Student: The target is the Bacillales transcription regulator PadR N-terminal domain-containing protein: MSIQIVILGLLKEKEYHPYEMKKVILEHKWDQLFPVTDGNLYHAIRKLEKHKWIQAEKQEQVNNRPNRTVYQITDEGKHQLSEEIIEVFKKRMPEPRSLYPALLFIESPEIPAASEHIKAWISELKAESELQHDYQSVIPNLIQEHYKGLNEFYMNWFMKILQALEEKK

The starting minibinder is: SKEEEARAELKKELAKLRKKAPEFINKKEQTIEEIKAALKEVYRILDKLPDLNMSGYGMTLRFQRDVLKLMLAKAEQ

Here is the predicted structure of the unmutated complex.
């Protein structure tokens, strides 16, 4: 899920203690994109460790503080991260902000598959934008106008994402 | 393939519902049970779209769902 992508993505860059990961998420306001609590963060970490996508590194005492467990991503974890990033674009969930974790951590290996899914998504949105129904009252027509406006906005936004991903290859 | 056949069948169901729902919404009177039945059909199709990677085809049904939900809320007052 989205918190798994963030954890694996952070650990792909460097080793982290769970508290450090939470601090990064809060500093970047990513908790506004998905809920982050101590409970769901540590639960996700235990789950990723059980799958062997991350592993605990032996810790040493630092400055008379209690020992701290740091985690690192495994090769299986890097593969899982790539699969989850691509899966976000494949699913095409109606809430486009569900893309944000995948967009934050997508790199060159994922771009070809993600781009194909975005192209298919744009095509679906274009087909929907051509539909129009005449309702006999004001409110249904206003709701239709609202959804059509959102559809056109997201279609244009996805075209910009596609261009950005193609430039980053 | 079986997936391509499932997608084609879902597109046919989608097209039928896209036509039926406006006709229902435009009727002068609907019962609570009729509105609930219309909503059930819209939800059934919407729930299938992600599993077949067709979520982008859902805009029309999502606004029809929202209209039907408002109709139901008004009818239940």
């Amino acid at each position: 899920m989205s918190i798994q992508i963030v954890i694996l993505g952070l650990l792909k860059e460097k080793e982290y203690h769970p508290y450090e990961m939470k601090k990064v998420i809060l500093e970047h306001k990513w908790d506004q994109l998905f809920p982050v609590t101590d409970g769901n963060l540590y639960h996700a970490i235990r789950k990723l460790e059980k799958h062997k996508w991350i592993q605990a590194e032996k810790q040493e005492q630092v400055n008379n503080r209690p020992n701290r467990t740091v985690y690192q991503i495994t090769d299986e974890g890097k593969h899982q991260l790539s699969e989850e990033i691509i899966e976000v674009f494949k699913k095409r969930m109606p809430e486009p902000r569900s893309l944000y974790p995948a967009l934050l951590f997508i790199e060159s290996p994922e771009i070809p598959a993600a781009s194909e899914h975005i192209k298919a998504w744009i095509s679906e949105l274009k087909a929907e934008s051509e539909l129009q129904h005449d309702y006999q009252s004001v409110i249904p027509n206003l709701i239709q106008e609202h959804y059509k406006g959102l559809n056109e906005f997201y279609m244009n936004w996805f075209m910009k994402i596609l261009q950005a991903l193609e430039e980053k290859k | 393939s079986k997936e391509e056949e499932a997608r084609a069948e879902l597109k046919k169901e989608l097209a039928k519902l896209r036509k039926k729902a406006p006709e229902f919404i435009n009727k002068k009177e609907q019962t609570i049970e009729e509105i609930k039945a219309a909503l059930k059909e819209v939800y059934r199709i919407l729930d299938k779209l992600p599993d077949l990677n067709m979520s982008g085809y859902g805009m029309t049904l999502r606004f029809q769902r929202d209209v039907l939900k408002l109709m139901l809320a008004k009818a239940e007052q």

Tutor: Every structure and binding outcome here is computed, not measured.

Student: How does the binder with N26D/F63H rank against the starting design?

Tutor: The start is predicted to bind more strongly, and stays. Its N26 hydrogen-bonds to the backbone of target D134 and Q136, while F63 lies against target Y135, Q144 and Y147. The variant has no reliable pose, so the cause is unclear.

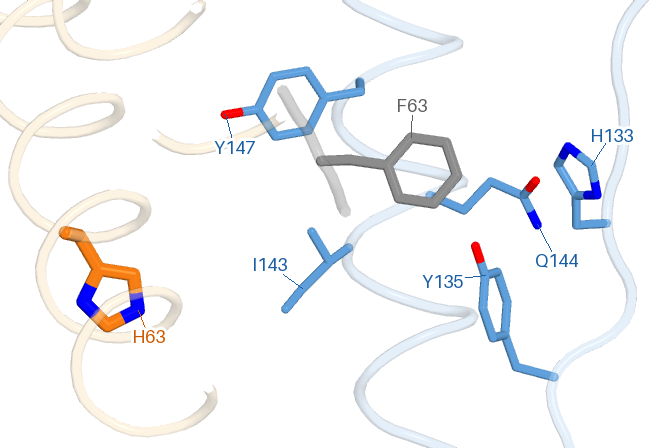
F63H overlaid on the earlier pose near target Y135 and Y147, with the old side chain gray, the new orange and target residues blue. Throughout, dashed lines are the polar contacts of just the one model drawn; only those that persist from model to model count as bonds in the text.

Student: Could N26D/R62F boost binding?

Tutor: Yes, a boost is predicted, making this the working design. The pose shifts, and D26 trades the target's D134 backbone for a hydrogen bond to H133, keeping Q136. F62, in helix 3, meets target Y147 as arginine did, perhaps better ring to ring. Either mutation could be responsible.

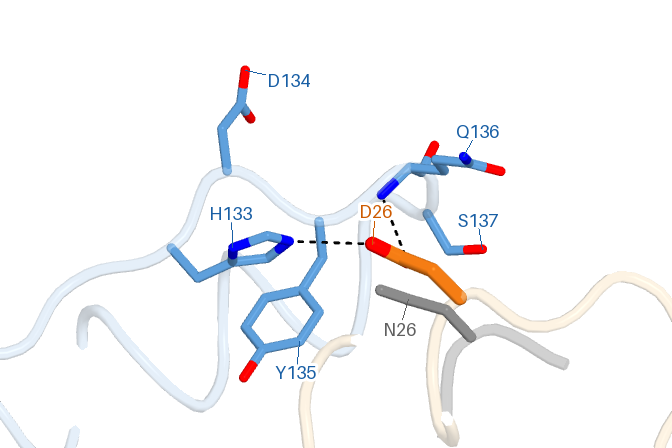
N26D with target H133, D134, Y135 and Q136.

Student: How would you rate P50K for affinity?

Tutor: Positive, by prediction, so it stays. This helix 2 position had no steady contact; lysine reaches target M93. The backbones of binder N53 and G56 also hydrogen-bond to target R92 and E124, so replacing rigid proline may help that stretch settle.

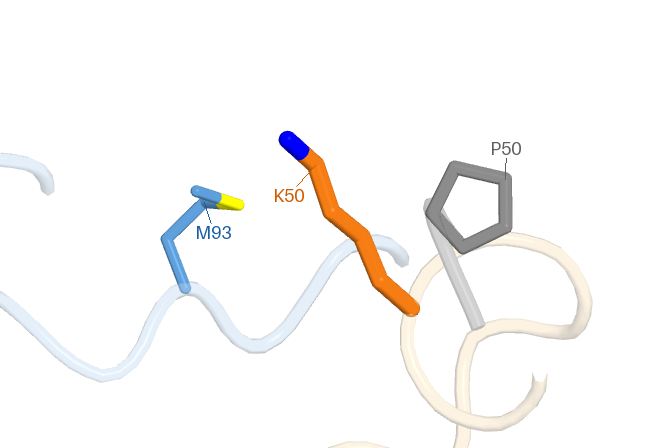
P50K near target M93, with the old binder overlaid on the new pose.

Student: Is P22A/F63K a stronger binder than the working design?

Tutor: Yes, modelled as stronger, and both carry forward. A22, in helix 1, keeps target H133 but releases Y135. K63 retains most of phenylalanine's packing and adds hydrogen bonds to target Y135 and Q144, suggesting that this site welcomes a polar tip.

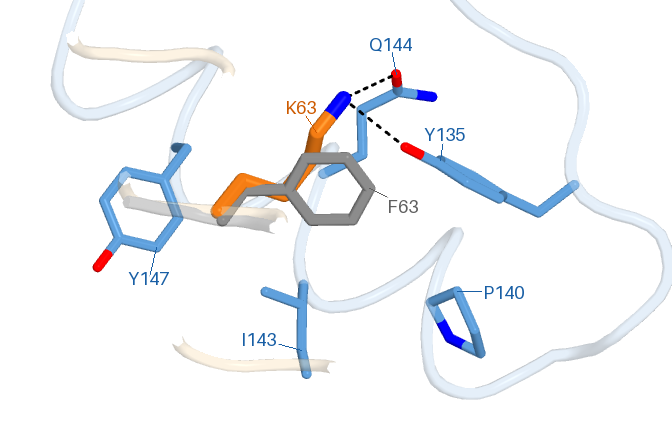
F63K with target Y135, Q144 and Y147.

Student: Is I25L/D66E worth pursuing?

Tutor: No, predicted binding is far worse. Binder I25 rests on target Y135 and P140, and D66 hydrogen-bonds to target Y147. Altered branching or extra length might spoil those fits, but no dependable pose emerges.

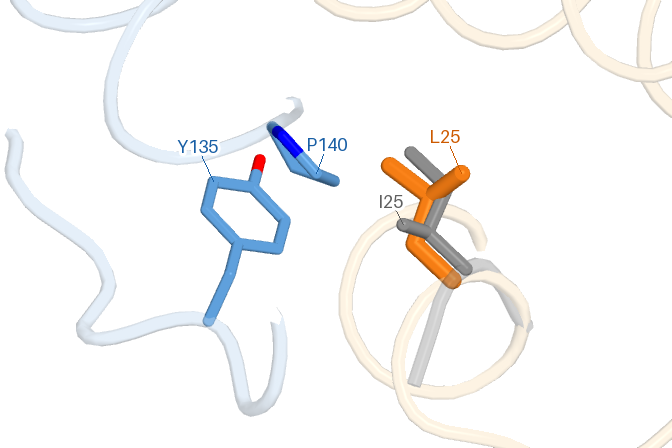
I25L overlaid on the earlier pose, with target Y135 and P140.

Student: What does K50H/Q64R do to the bound state?

Tutor: It is strongly destabilised in the model, with no convincing pose. Binder K50 and Q64 only graze target M93 and Y135 respectively, so their contacts don't explain it.

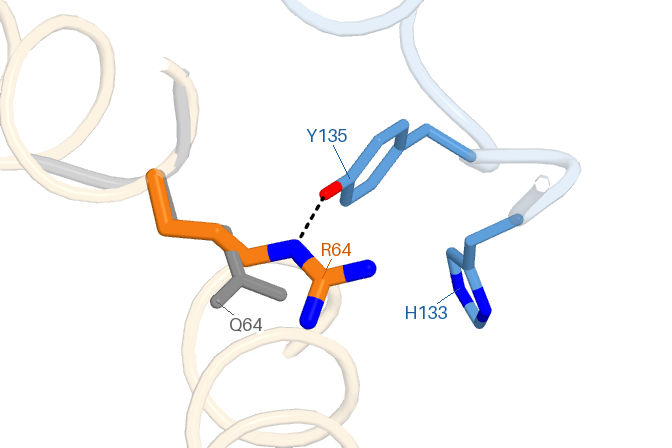
Q64R with target H133 and Y135.

Student: Which ranks higher, Y57T/T60K or the working design?

Tutor: The working design, by a wide predicted margin. Its Y57 leans on target E124, and T60 hydrogen-bonds to target E128 through both backbone and side chain. Lysine may not reproduce that short-range fit despite its favorable charge, though the variant's placement is uncertain.

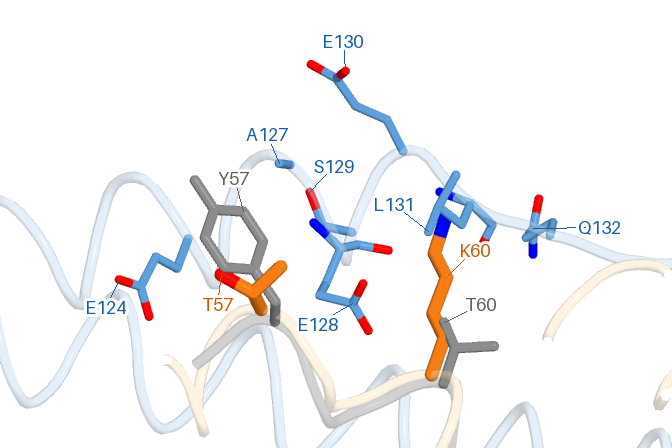
T60K and Y57T overlaid on the earlier pose, with target E124 and E128.

Student: Could A22E improve binding?

Tutor: No, predicted binding stays about level, so A22 remains. Glutamate adds a hydrogen bond to target Y135, but binder D26 loses its hold on Y135 and the Q136 backbone, and I25 leaves target P140. These changes may cancel out.

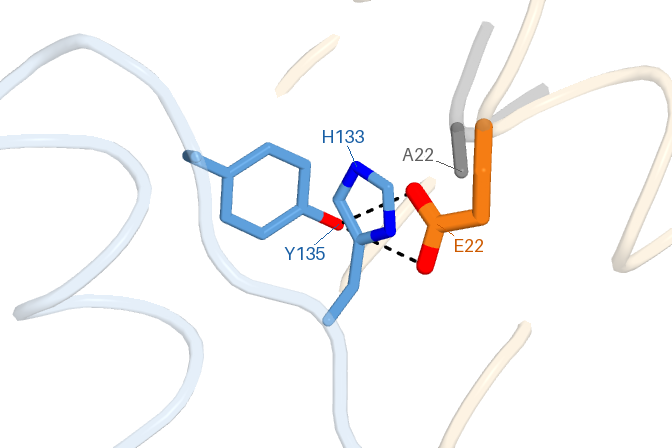
A22E with target H133 and Y135.

Student: Is Y57H/M59L positive, negative or null?

Tutor: Strongly negative, the prediction says. H57 still meets target E124, but L59 gives up methionine's contacts with target L125 and L150, picking up Y147. Branched leucine may lack the reach. Binder G56 and K63 also lose hydrogen bonds to target E124 and Y135.

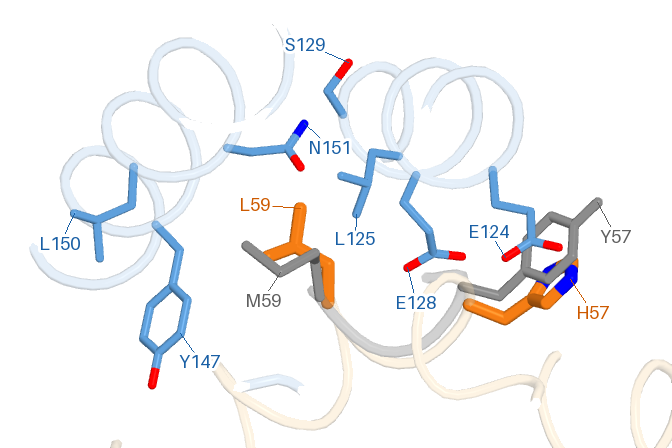
M59L and Y57H with target E124, L125, Y147 and L150.

Student: Is S55P stronger than the working design?

Tutor: No, it is expected to be far weaker, and yields no trustworthy pose. Serine sits against target R92 near the start of helix 3. Proline lacks a hydroxyl and backbone NH, and may distort this closely fitted segment.

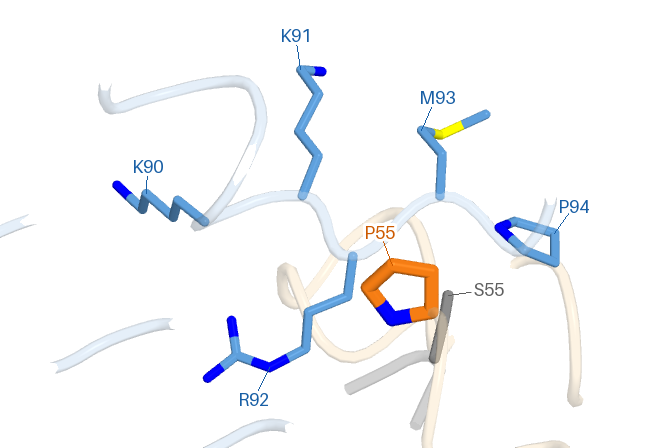
S55P overlaid on the earlier pose, with target K91, R92 and M93.

Student: Is K50G/Y57T worth taking further?

Tutor: No, it binds far worse in the model. G50 loses the light touch on target M93, and T57 only brushes target E124 and E128. Binder S55, G56 and M59 lose contacts too. Every round replacing Y57 fares badly, suggesting its large ring matters, though it never changes alone.

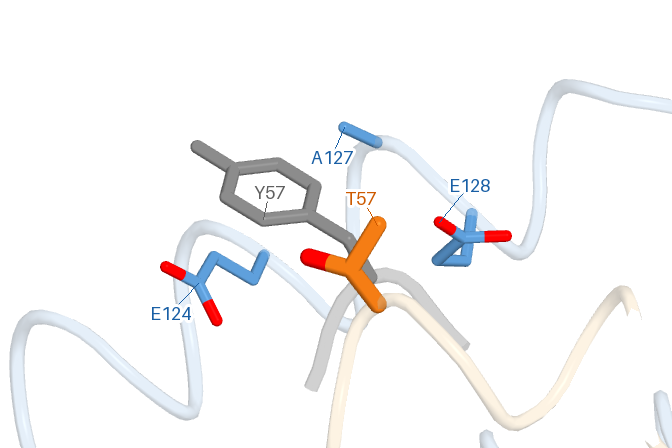
Y57T with target E124, A127 and E128.

Student: How does K63H/A75K affect the bound state?

Tutor: The model stabilises it, giving a new working design. H63 keeps lysine's packing and its hydrogen bond to target Y135, losing the one to Q144. Position 75 makes no steady contact either way, so the contacts leave the gain unexplained. H63 also features in the unfavorable first round, so its surroundings probably matter.

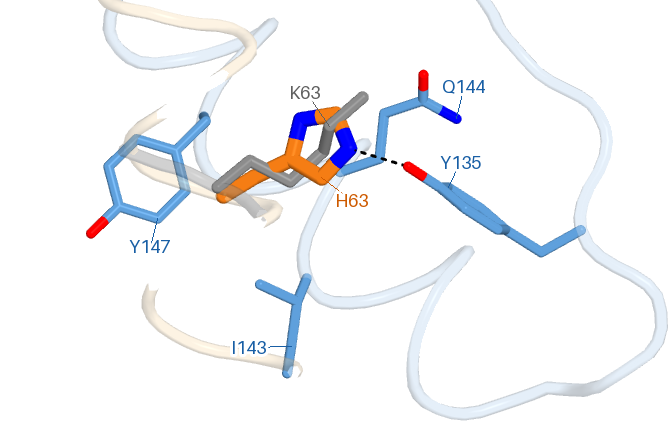
K63H with target Y135, I143, Q144 and Y147.

Student: Where does L17V/G58S rank against that?

Tutor: Their predicted binding looks equivalent, and neither mutation is kept. Binder position 17 stays clear of the target, and 58 just skims target E128 as glycine or serine.

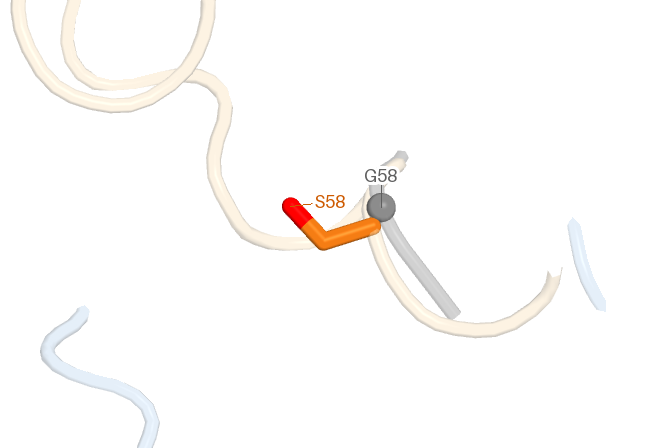
G58S, with no target residue close enough to draw.

Student: Could N53W strengthen binding?

Tutor: No, a large drop is predicted. In this binder loop, tryptophan keeps target K90 and adds K91, but the backbone hydrogen bond to R92 disappears, as does binder M59's to target E128. The bulk probably disturbs how helix 3 sits.

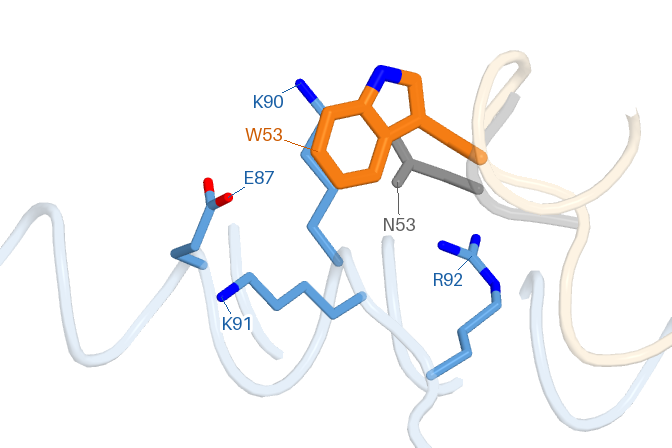
N53W with target K90, K91 and R92.

Student: How do you rate A22G/M54F?

Tutor: Very negative for predicted affinity. G22 scarcely reaches target H133 and Y135. F54 presses on target E124, which methionine only grazed, while binder G56 loses its hydrogen bond there and S55 leaves target R92. Binder R7 also nears R92's like charge. Crowding or a floppier helix 1 could be responsible.

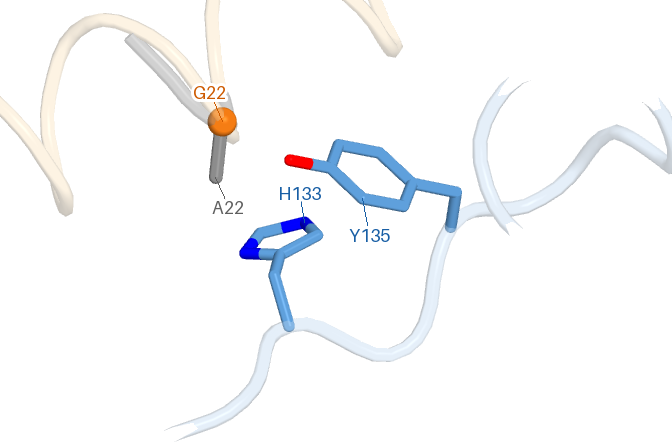
A22G with target H133 and Y135.

Student: Which design is best overall?

Tutor: The one carrying P22A/N26D/P50K/R62F/F63H/A75K, predicted to bind far better than the start: SKEEEARAELKKELAKLRKKAAEFIDKKEQTIEEIKAALKEVYRILDKLKDLNMSGYGMTLFHQRDVLKLMLAKKEQ

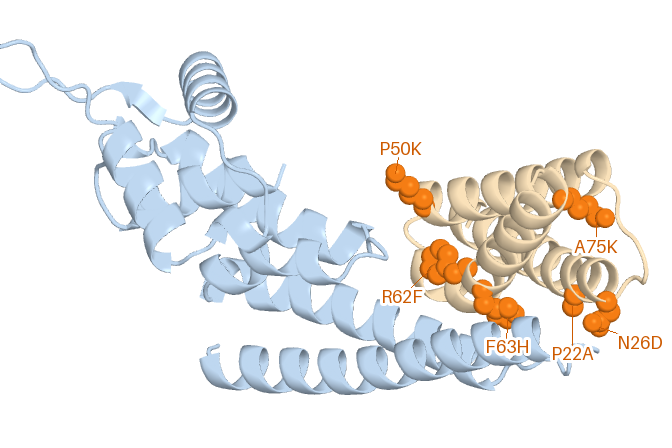
The final complex, target pale blue and binder pale orange, with changed side chains as orange spheres.

Student: What does this target want from a binder?

Tutor: The predictions favor a close fit around target E124 and E128. Binder G56, M59 and T60 hydrogen-bond there through their backbones, helped by T60's hydroxyl and R18's salt bridge to E128. A large ring at 57 and a long, flexible hydrophobic side chain at 59 seem to suit it.

Along target H133 to Y147, they favor hydrophobic I25, F62 and V67, short hydrogen-bonding D26 and D66, and a residue at 63 that both packs and hydrogen-bonds to Y135. Lysine is preferred over proline at 50, while 22 accepts alanine or glutamate.

They disfavor tryptophan at 53 and proline at 55, beside target K90 to R92. Changes at 25, 54, 57, 59, 60, 64 and 66 also look risky, though that evidence comes only from paired mutations.